Q: How can a binder grip a surface where greasy side chains lie among acidic ones and exposed loop backbone? That is the problem posed by this site on ribosome maturation factor RimM from Eubacteriales.

The target is: MLDLIKIAKIVSGHGLNGEVKIFPYTDDLNGFKEYKKIYVDGEELEIISQKIASKFIVLKLKGFDYIDDVKRLIDKDAFIDKAQMPSLNEGEYYIHELIAMEVYSEANEFIGTVKDVMETGANHVLVVDHDGKEALIPFVKAFIKELDLKNKKIKVKLIEGIL

The starting 82-residue minibinder is: SEAEDAARMRREFERARRILRDSFGPPVEVDDDRMAREIGADPDDVEELDAFRSKGGSLVVLALTRAANGLPPNVILAVPPR

Structure prediction before any mutation:
């Protein structure tokens, strides 16, 4: 079985020449520069080029030359195999790796553990088990101060109103 | 499908709202359009917005957006600047 990871949703066609607009499930859009192919419904599609814009990416796929060619891809998820995953730079992470990580304040006070990640269109939100209750922490650089995947620890800035 | 995505985002919004209500009590009244802009959302795209006041006086804002302008529906959780 090919080990596939969901990376984006194909949300629409783009322009008249068979490009697609995709909405990534990750904050690090630069990783898309290294991908050579995606999988949609198990079909391998070759990426010819990509253009990163604000919150989404425009892909040109080999063999998709006209707006009608891409209609069947719309509303589908794009996957990559693990072999294409880039080496992670400092501060980069994959969202599913956050589950069960320990969460600490900037003062090193234990807050809780990541129970779940709410996957949204633009931002992800950590659901943290905090003393038997659920707390929500936006997974953005304003709140996430350190991410230690090796030791499974996240340090967060406690802004009044999060807990 | 688009309908399934919207239903999923509604479910996530309702889950987040329950968690925030359990933490902070019922939402407070705010100017929804101003608040949407403060959290970086187009007010025309916001389907529903709730603001919760923390004990320290800060607002925690939760919003559900509809699919618009090629973007999928979204759940936004933010603390606007004050």
């Amino acid at each position: 079985m090919l080990d596939l990871i969901k990376i984006a949703k194909i949300v629409s066609g783009h322009g008249l020449n068979g490009e697609v607009k995709i909405f990534p499930y990750t904050d690090d859009l630069n990783g898309f520069k290294e991908y050579k192919k995606i999988y949609v419904d198990g079909e391998e599609l070759e990426i010819i080029s990509q253009k990163i814009a604000s919150k989404f990416i425009v892909l040109k796929l080999k063999g998709f030359d006209y707006i009608d060619d891409v209609k069947r891809l719309i509303d589908k998820d794009a996957f990559i195999d693990k072999a294409q995953m880039p080496s992670l730079n400092e501060g980069e992470y994959y969202i599913h790796e956050l589950i069960a990580m320990e969460v600490y304040s900037e003062a090193n006070e234990f807050i809780g553990t990541v129970k779940d990640v709410m996957e949204t269109g633009a931002n992800h939100v950590l659901v943290v088990d905090h003393d038997g209750k659920e707390a929500l922490i936006p997974f953005v650089k304003a709140f996430i101060k350190e991410l230690d995947l090796k030791n499974k620890k996240i340090k967060v800035k406690l802004i009044e109103g999060i807990l | 499908s688009e309908a399934e995505d919207a239903a999923r985002m509604r479910r996530e919004f309702e889950r987040a709202r329950r968690i925030l209500r359990d933490s902070f009590g019922p939402p407070v009244e705010v100017d929804d359009d101003r608040m949407a802009r403060e959290i970086g959302a187009d007010p025309d795209d916001v389907e529903e917005l709730d603001a919760f006041r923390s004990k320290g006086g800060s607002l925690v804002v939760l919003a559900l957006t509809r699919a618009a302008n090629g973007l999928p529906p979204n759940v936004i959780l933010a603390v606007p600047p004050r």

A: Each binder mutant is compared with the parent sequence, meaning the best design so far. All structures and changes in binding are computed, not measured.

Q: How does P to V at position 72 change affinity?

A: It probably leaves it unchanged. Neither loop residue makes steady contact with the target, and the parent sequence stays.

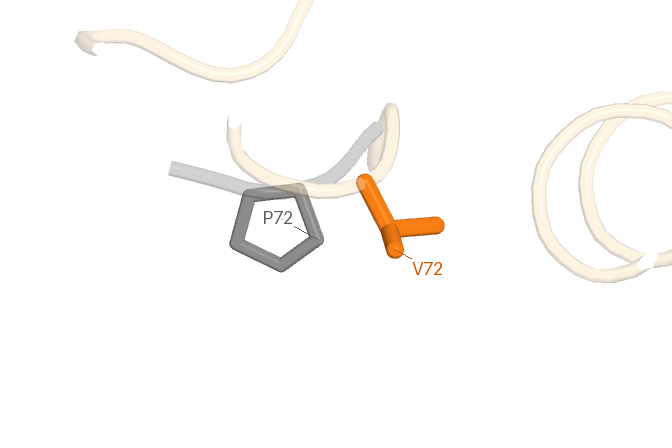
P to V at position 72, with the old side chain gray and the new orange; target residues, blue elsewhere, are too distant to draw. Throughout, dashed lines are the polar contacts of just the one model drawn; a bond that most other predictions lack is treated as absent in the text.

Q: Is N to R at position 74 an improvement?

A: Yes, a predicted improvement, and it is carried forward. In strand 3, asparagine only grazes the target's T120, G121 and A122. Arginine rests against the latter two, perhaps thanks to its longer reach.

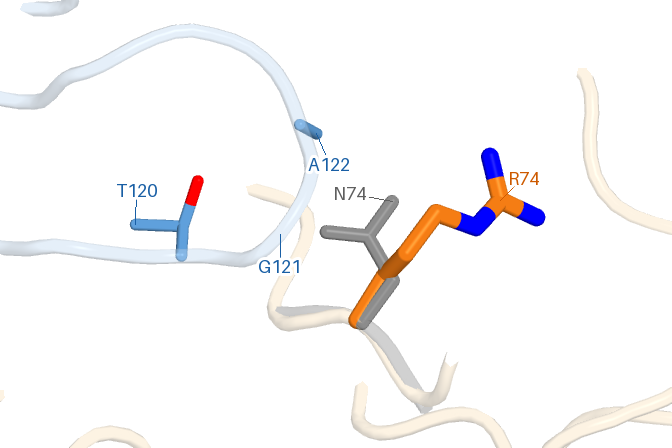
N to R at position 74, with target T120, G121 and A122.

Q: Could I to R at position 19 tighten the hold?

A: No, a far looser hold is expected. This helix 1 isoleucine lies against target E134 and L136, and the mutant cannot be placed reliably. A long, charged side chain probably fits poorly there.

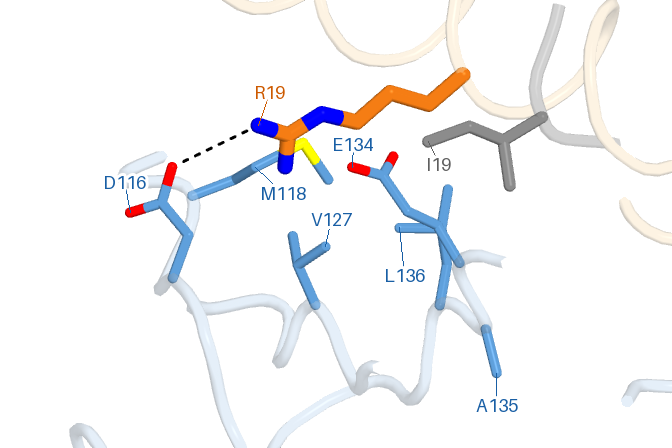
I to R at position 19, with target E134, A135 and L136.

Q: Would R to N at position 8, with R to Q at position 74, alter binding?

A: Essentially not, by prediction, so neither is kept. Position 8 loses only a glancing touch on target E119. Q74 preserves the packing against target G121 and A122 and hydrogen-bonds to the G121 backbone, suggesting charge is dispensable here.

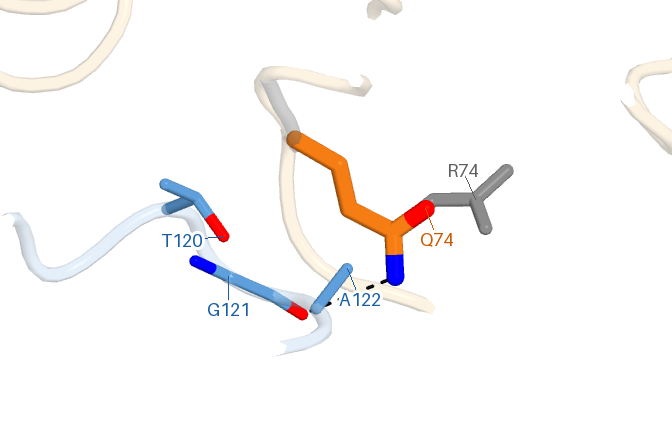
R to Q at position 74, with target T120, G121 and A122.

Q: What does S to Q at position 23 do to affinity?

A: Probably little, so serine stays. It skims target E134 from helix 1, whereas glutamine meets target A135 and hydrogen-bonds to the I162 backbone. That bond may merely replace one with water.

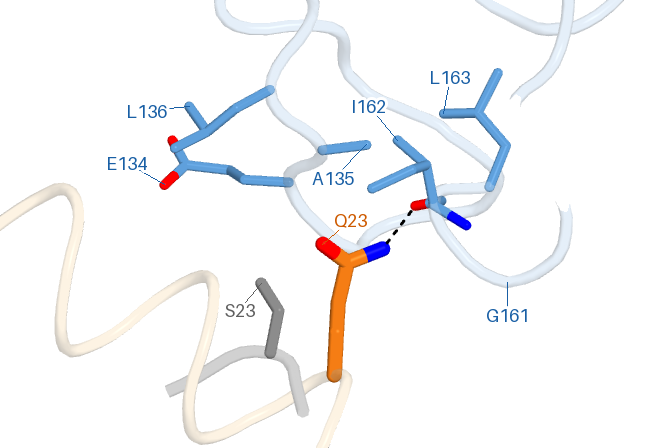
S to Q at position 23, with target E134, A135 and I162.

Q: Does D to R at position 5, with G to K at position 56, improve binding?

A: No, modelled binding is neither better nor worse, and both are dropped. Position 5 has no steady contact either way. Loop residue K56 leans on target E160, which glycine hardly reaches, to no evident benefit.

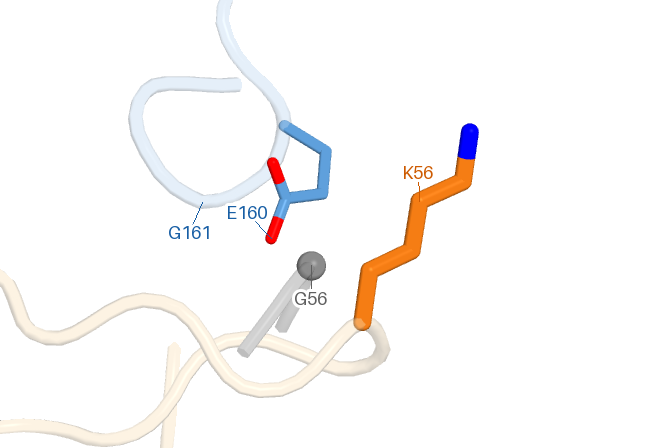
G to K at position 56, with target E160 and G161.

Q: Could P to E at position 26, with S to R at position 58, strengthen the grip?

A: Yes, a tighter hold is predicted, and both join the parent sequence. Loop position 26 makes no steady contact before or after, while position 58 in strand 2 shifts from brushing target E160 to brushing I159. These contacts do not explain the gain, and neither mutation can be credited alone.

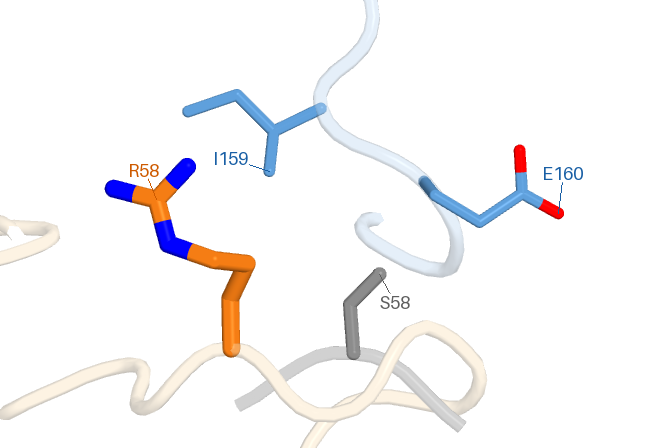
S to R at position 58, with target I159 and E160.

Q: Would S to Q at position 23 make a difference in this new parent sequence?

A: Essentially none is expected. Glutamine again trades a light touch on target E134 for a hydrogen bond to the I162 backbone, and serine again stays.

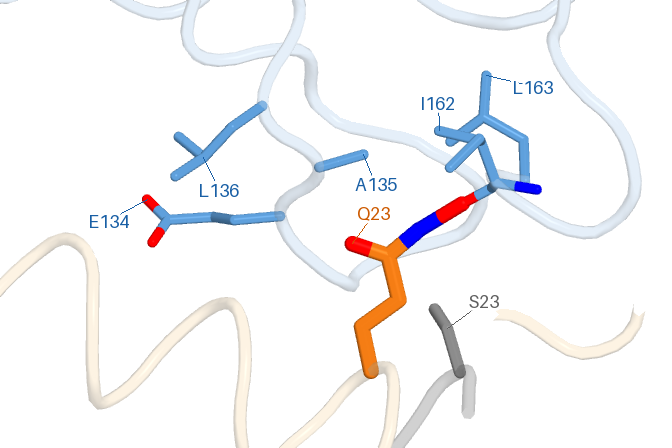
S to Q at position 23, with target E134 and I162.

Q: How do G to M at position 70 and R to I at position 74 change affinity?

A: They probably lower it sharply, leaving no dependable bound arrangement. In the parent sequence, loop residue G70 grazes target V11, and R74 covers target G121 and A122 despite the like charge of K55 nearby. Lost glycine flexibility or isoleucine's branched shape could be responsible.

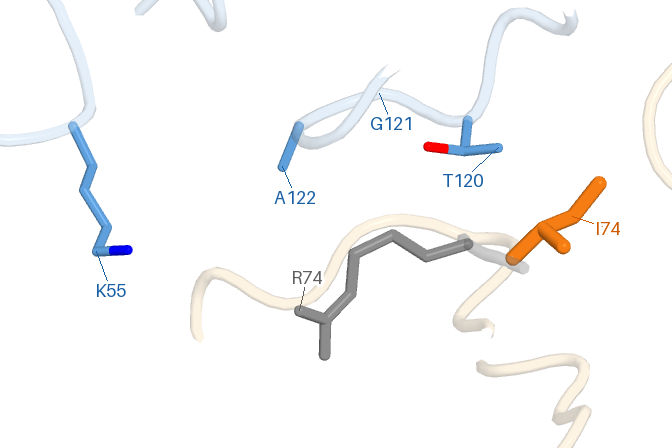
R to I at position 74, with target K55, G121 and A122.

Q: Does E to I at position 12 represent an improvement?

A: Yes, a computed improvement, and it is kept. Both residues meet target M118 from helix 1, but a nonpolar side chain probably suits methionine better than a carboxylate does. Binder R15 also gains contact with M118, while R74 lets go of target A122.

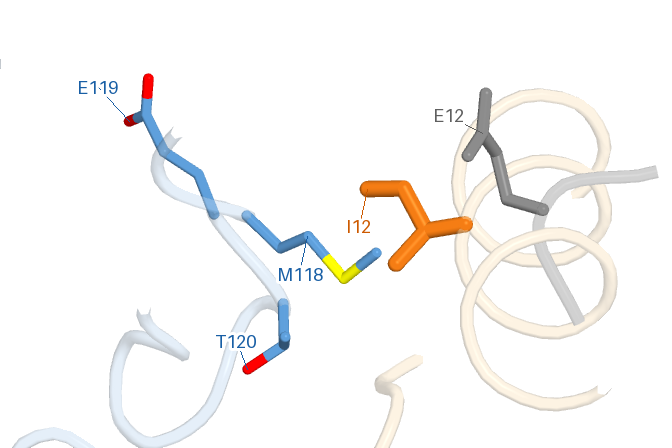
E to I at position 12, with target M118, E119 and T120.

Q: Could G to A at position 56, with L to P at position 77, give a tighter hold?

A: No, the prediction is a much looser one, with no convincing placement. G56 only skims target E160 and G161, but L77 nestles against target V125, L136 and P138. Proline, which lacks a backbone NH, may disrupt strand 3, though this pair cannot isolate the cause.

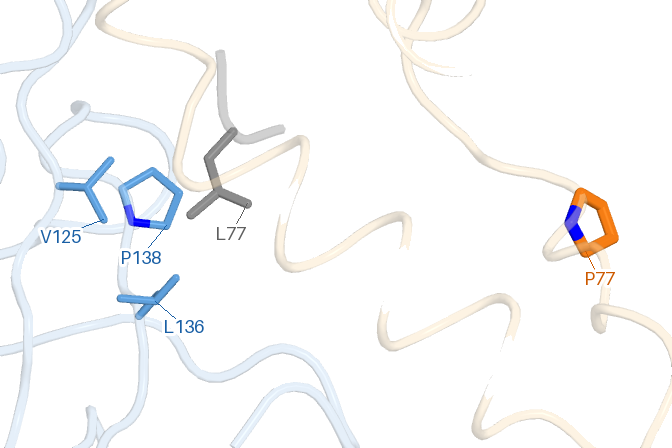
L to P at position 77, with target V125, L136 and P138.

Q: Would the mutant with I to N at position 19 bind any differently?

A: Yes, far more weakly in the model. Isoleucine covers target E134, A135 and L136. Asparagine retains L136 and hydrogen-bonds to the E134 backbone, but binder R15 and A16 lose target M118, and L20 loses L136. A polar bond apparently cannot replace that packing.

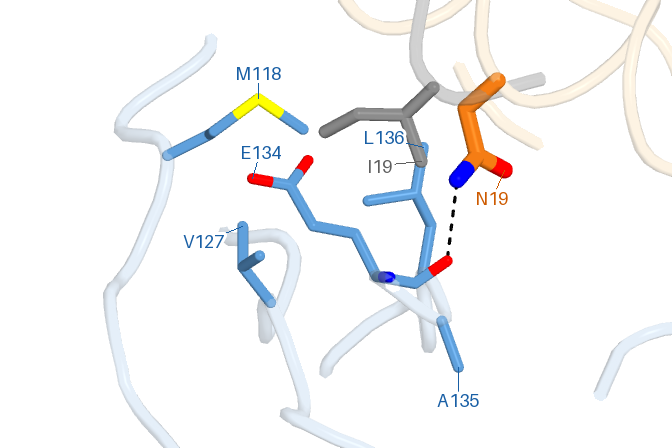
I to N at position 19, with target M118, E134 and L136.

Q: How is affinity affected by R to M at position 8 with L to E at position 77?

A: It probably falls steeply, and no reliable complex emerges. The pair removes R8's salt bridge to target D27 and puts a charge where leucine meets target V125, L136 and P138. Burying that charge would likely be costly, but either mutation may contribute.

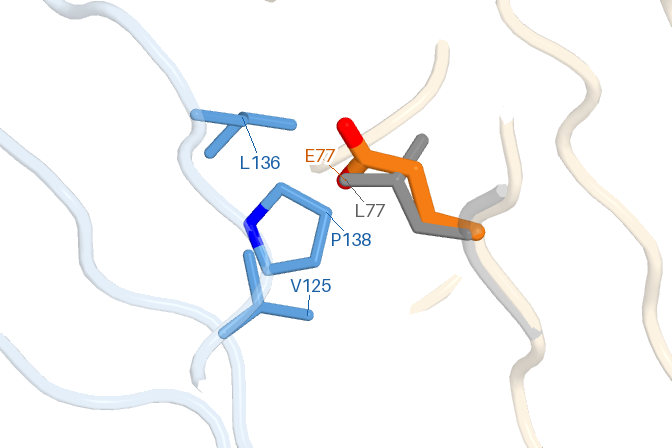
L to E at position 77, with target V125, L136 and P138.

Q: Is L to T at position 77 an improvement?

A: No, a large predicted regression. Threonine keeps target P138 but loses V125 and L136, and binder A16 parts from target M118. Threonine seems too short and polar for this patch.

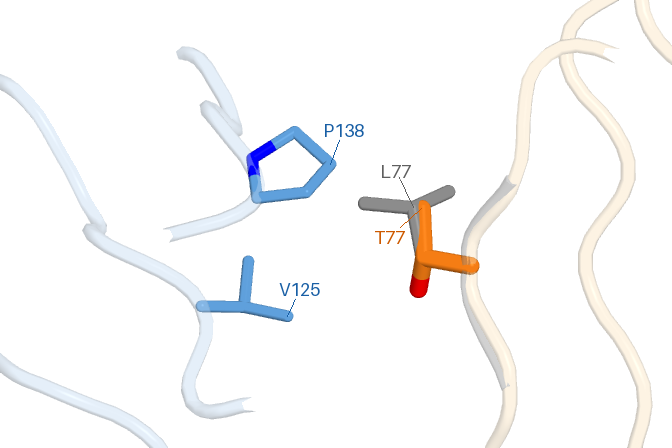
L to T at position 77, with target V125 and P138.

Q: Could R to I at position 15 tighten the grip?

A: No, it is expected to loosen greatly. From helix 1, arginine forms salt bridges with target D116 and E134 and lies against M118. Isoleucine loses the bridges and scarcely reaches M118, so charge and length probably both matter. Binder V79 also loses target F143.

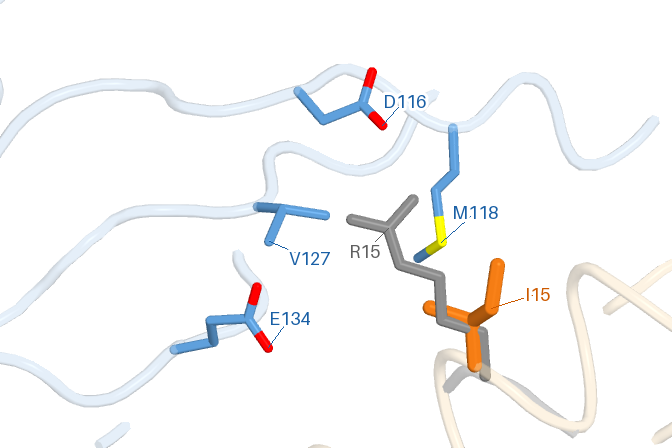
R to I at position 15, with target D116, M118 and E134.

Q: Would G to A at position 56 alone change binding?

A: Essentially not, by prediction, so glycine stays. Alanine makes fuller contact with target E160, which also gains a salt bridge from binder R82. This points to proline as the problem in the earlier pair.

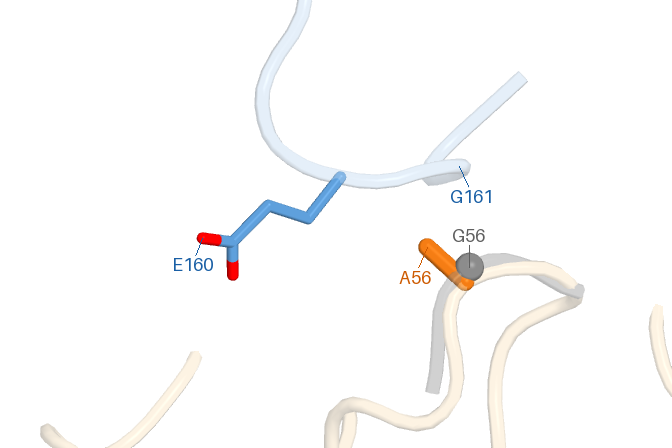
G to A at position 56, with target E160 and G161.

Q: How does I to L at position 19 change affinity?

A: It probably lowers it greatly. Leucine retains target E134 and L136 but loses A135. That modest difference hardly explains the drop, though it suggests that branching matters as well as greasiness.

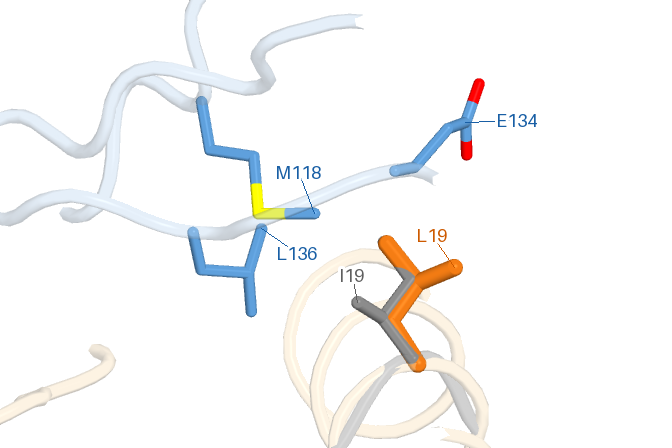
I to L at position 19, with target M118, E134 and L136.

Q: Does F to L at position 24 improve binding?

A: No, predicted binding is similar, and the parent sequence stands. Phenylalanine in helix 1 rests on target I162, while leucine only brushes G161 and I162, so the ring appears dispensable.

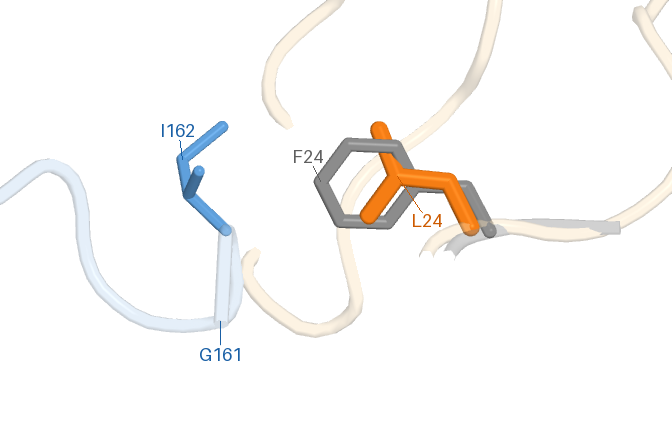
F to L at position 24, with target G161 and I162.

Q: Which design is best overall?

A: The one combining E to I at position 12, P to E at position 26, S to R at position 58 and N to R at position 74. It is predicted to bind far better than the start, with a confidently modelled interface.

Its sequence is: SEAEDAARMRRIFERARRILRDSFGEPVEVDDDRMAREIGADPDDVEELDAFRSKGGRLVVLALTRAANGLPPRVILAVPPR

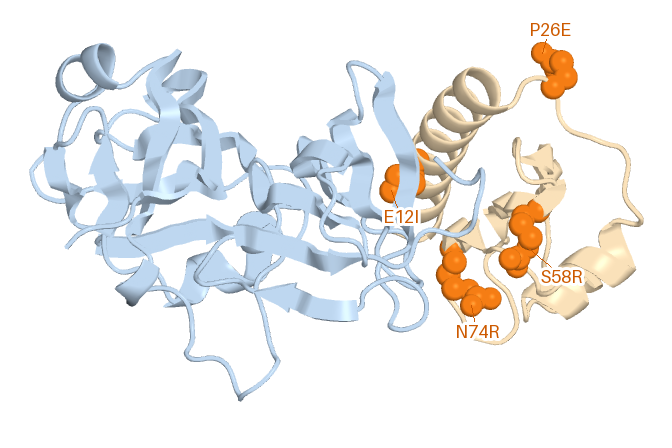
The final complex, with the target pale blue, the binder pale orange and the mutated side chains as orange spheres.

Q: What does this target want from a binder?

A: The predictions favor closely fitted nonpolar side chains: binder I12 and A16 on target M118, I19 across target E134 to L136, and L77 on target V125, L136 and P138. Beside them, they favor a long, positive R15 to pair with target D116 and E134. Along the target's T120 to A122 loop, binder V75 supplies backbone hydrogen bonds, and arginine or glutamine suits position 74.

They disfavor arginine, asparagine and even leucine at position 19, isoleucine at 15, and threonine at 77, where proline and glutamate are also suspect. Methionine at 70 combined with isoleucine at 74 is also best avoided, while extra contacts from positions 23 and 56 bring no clear predicted gain.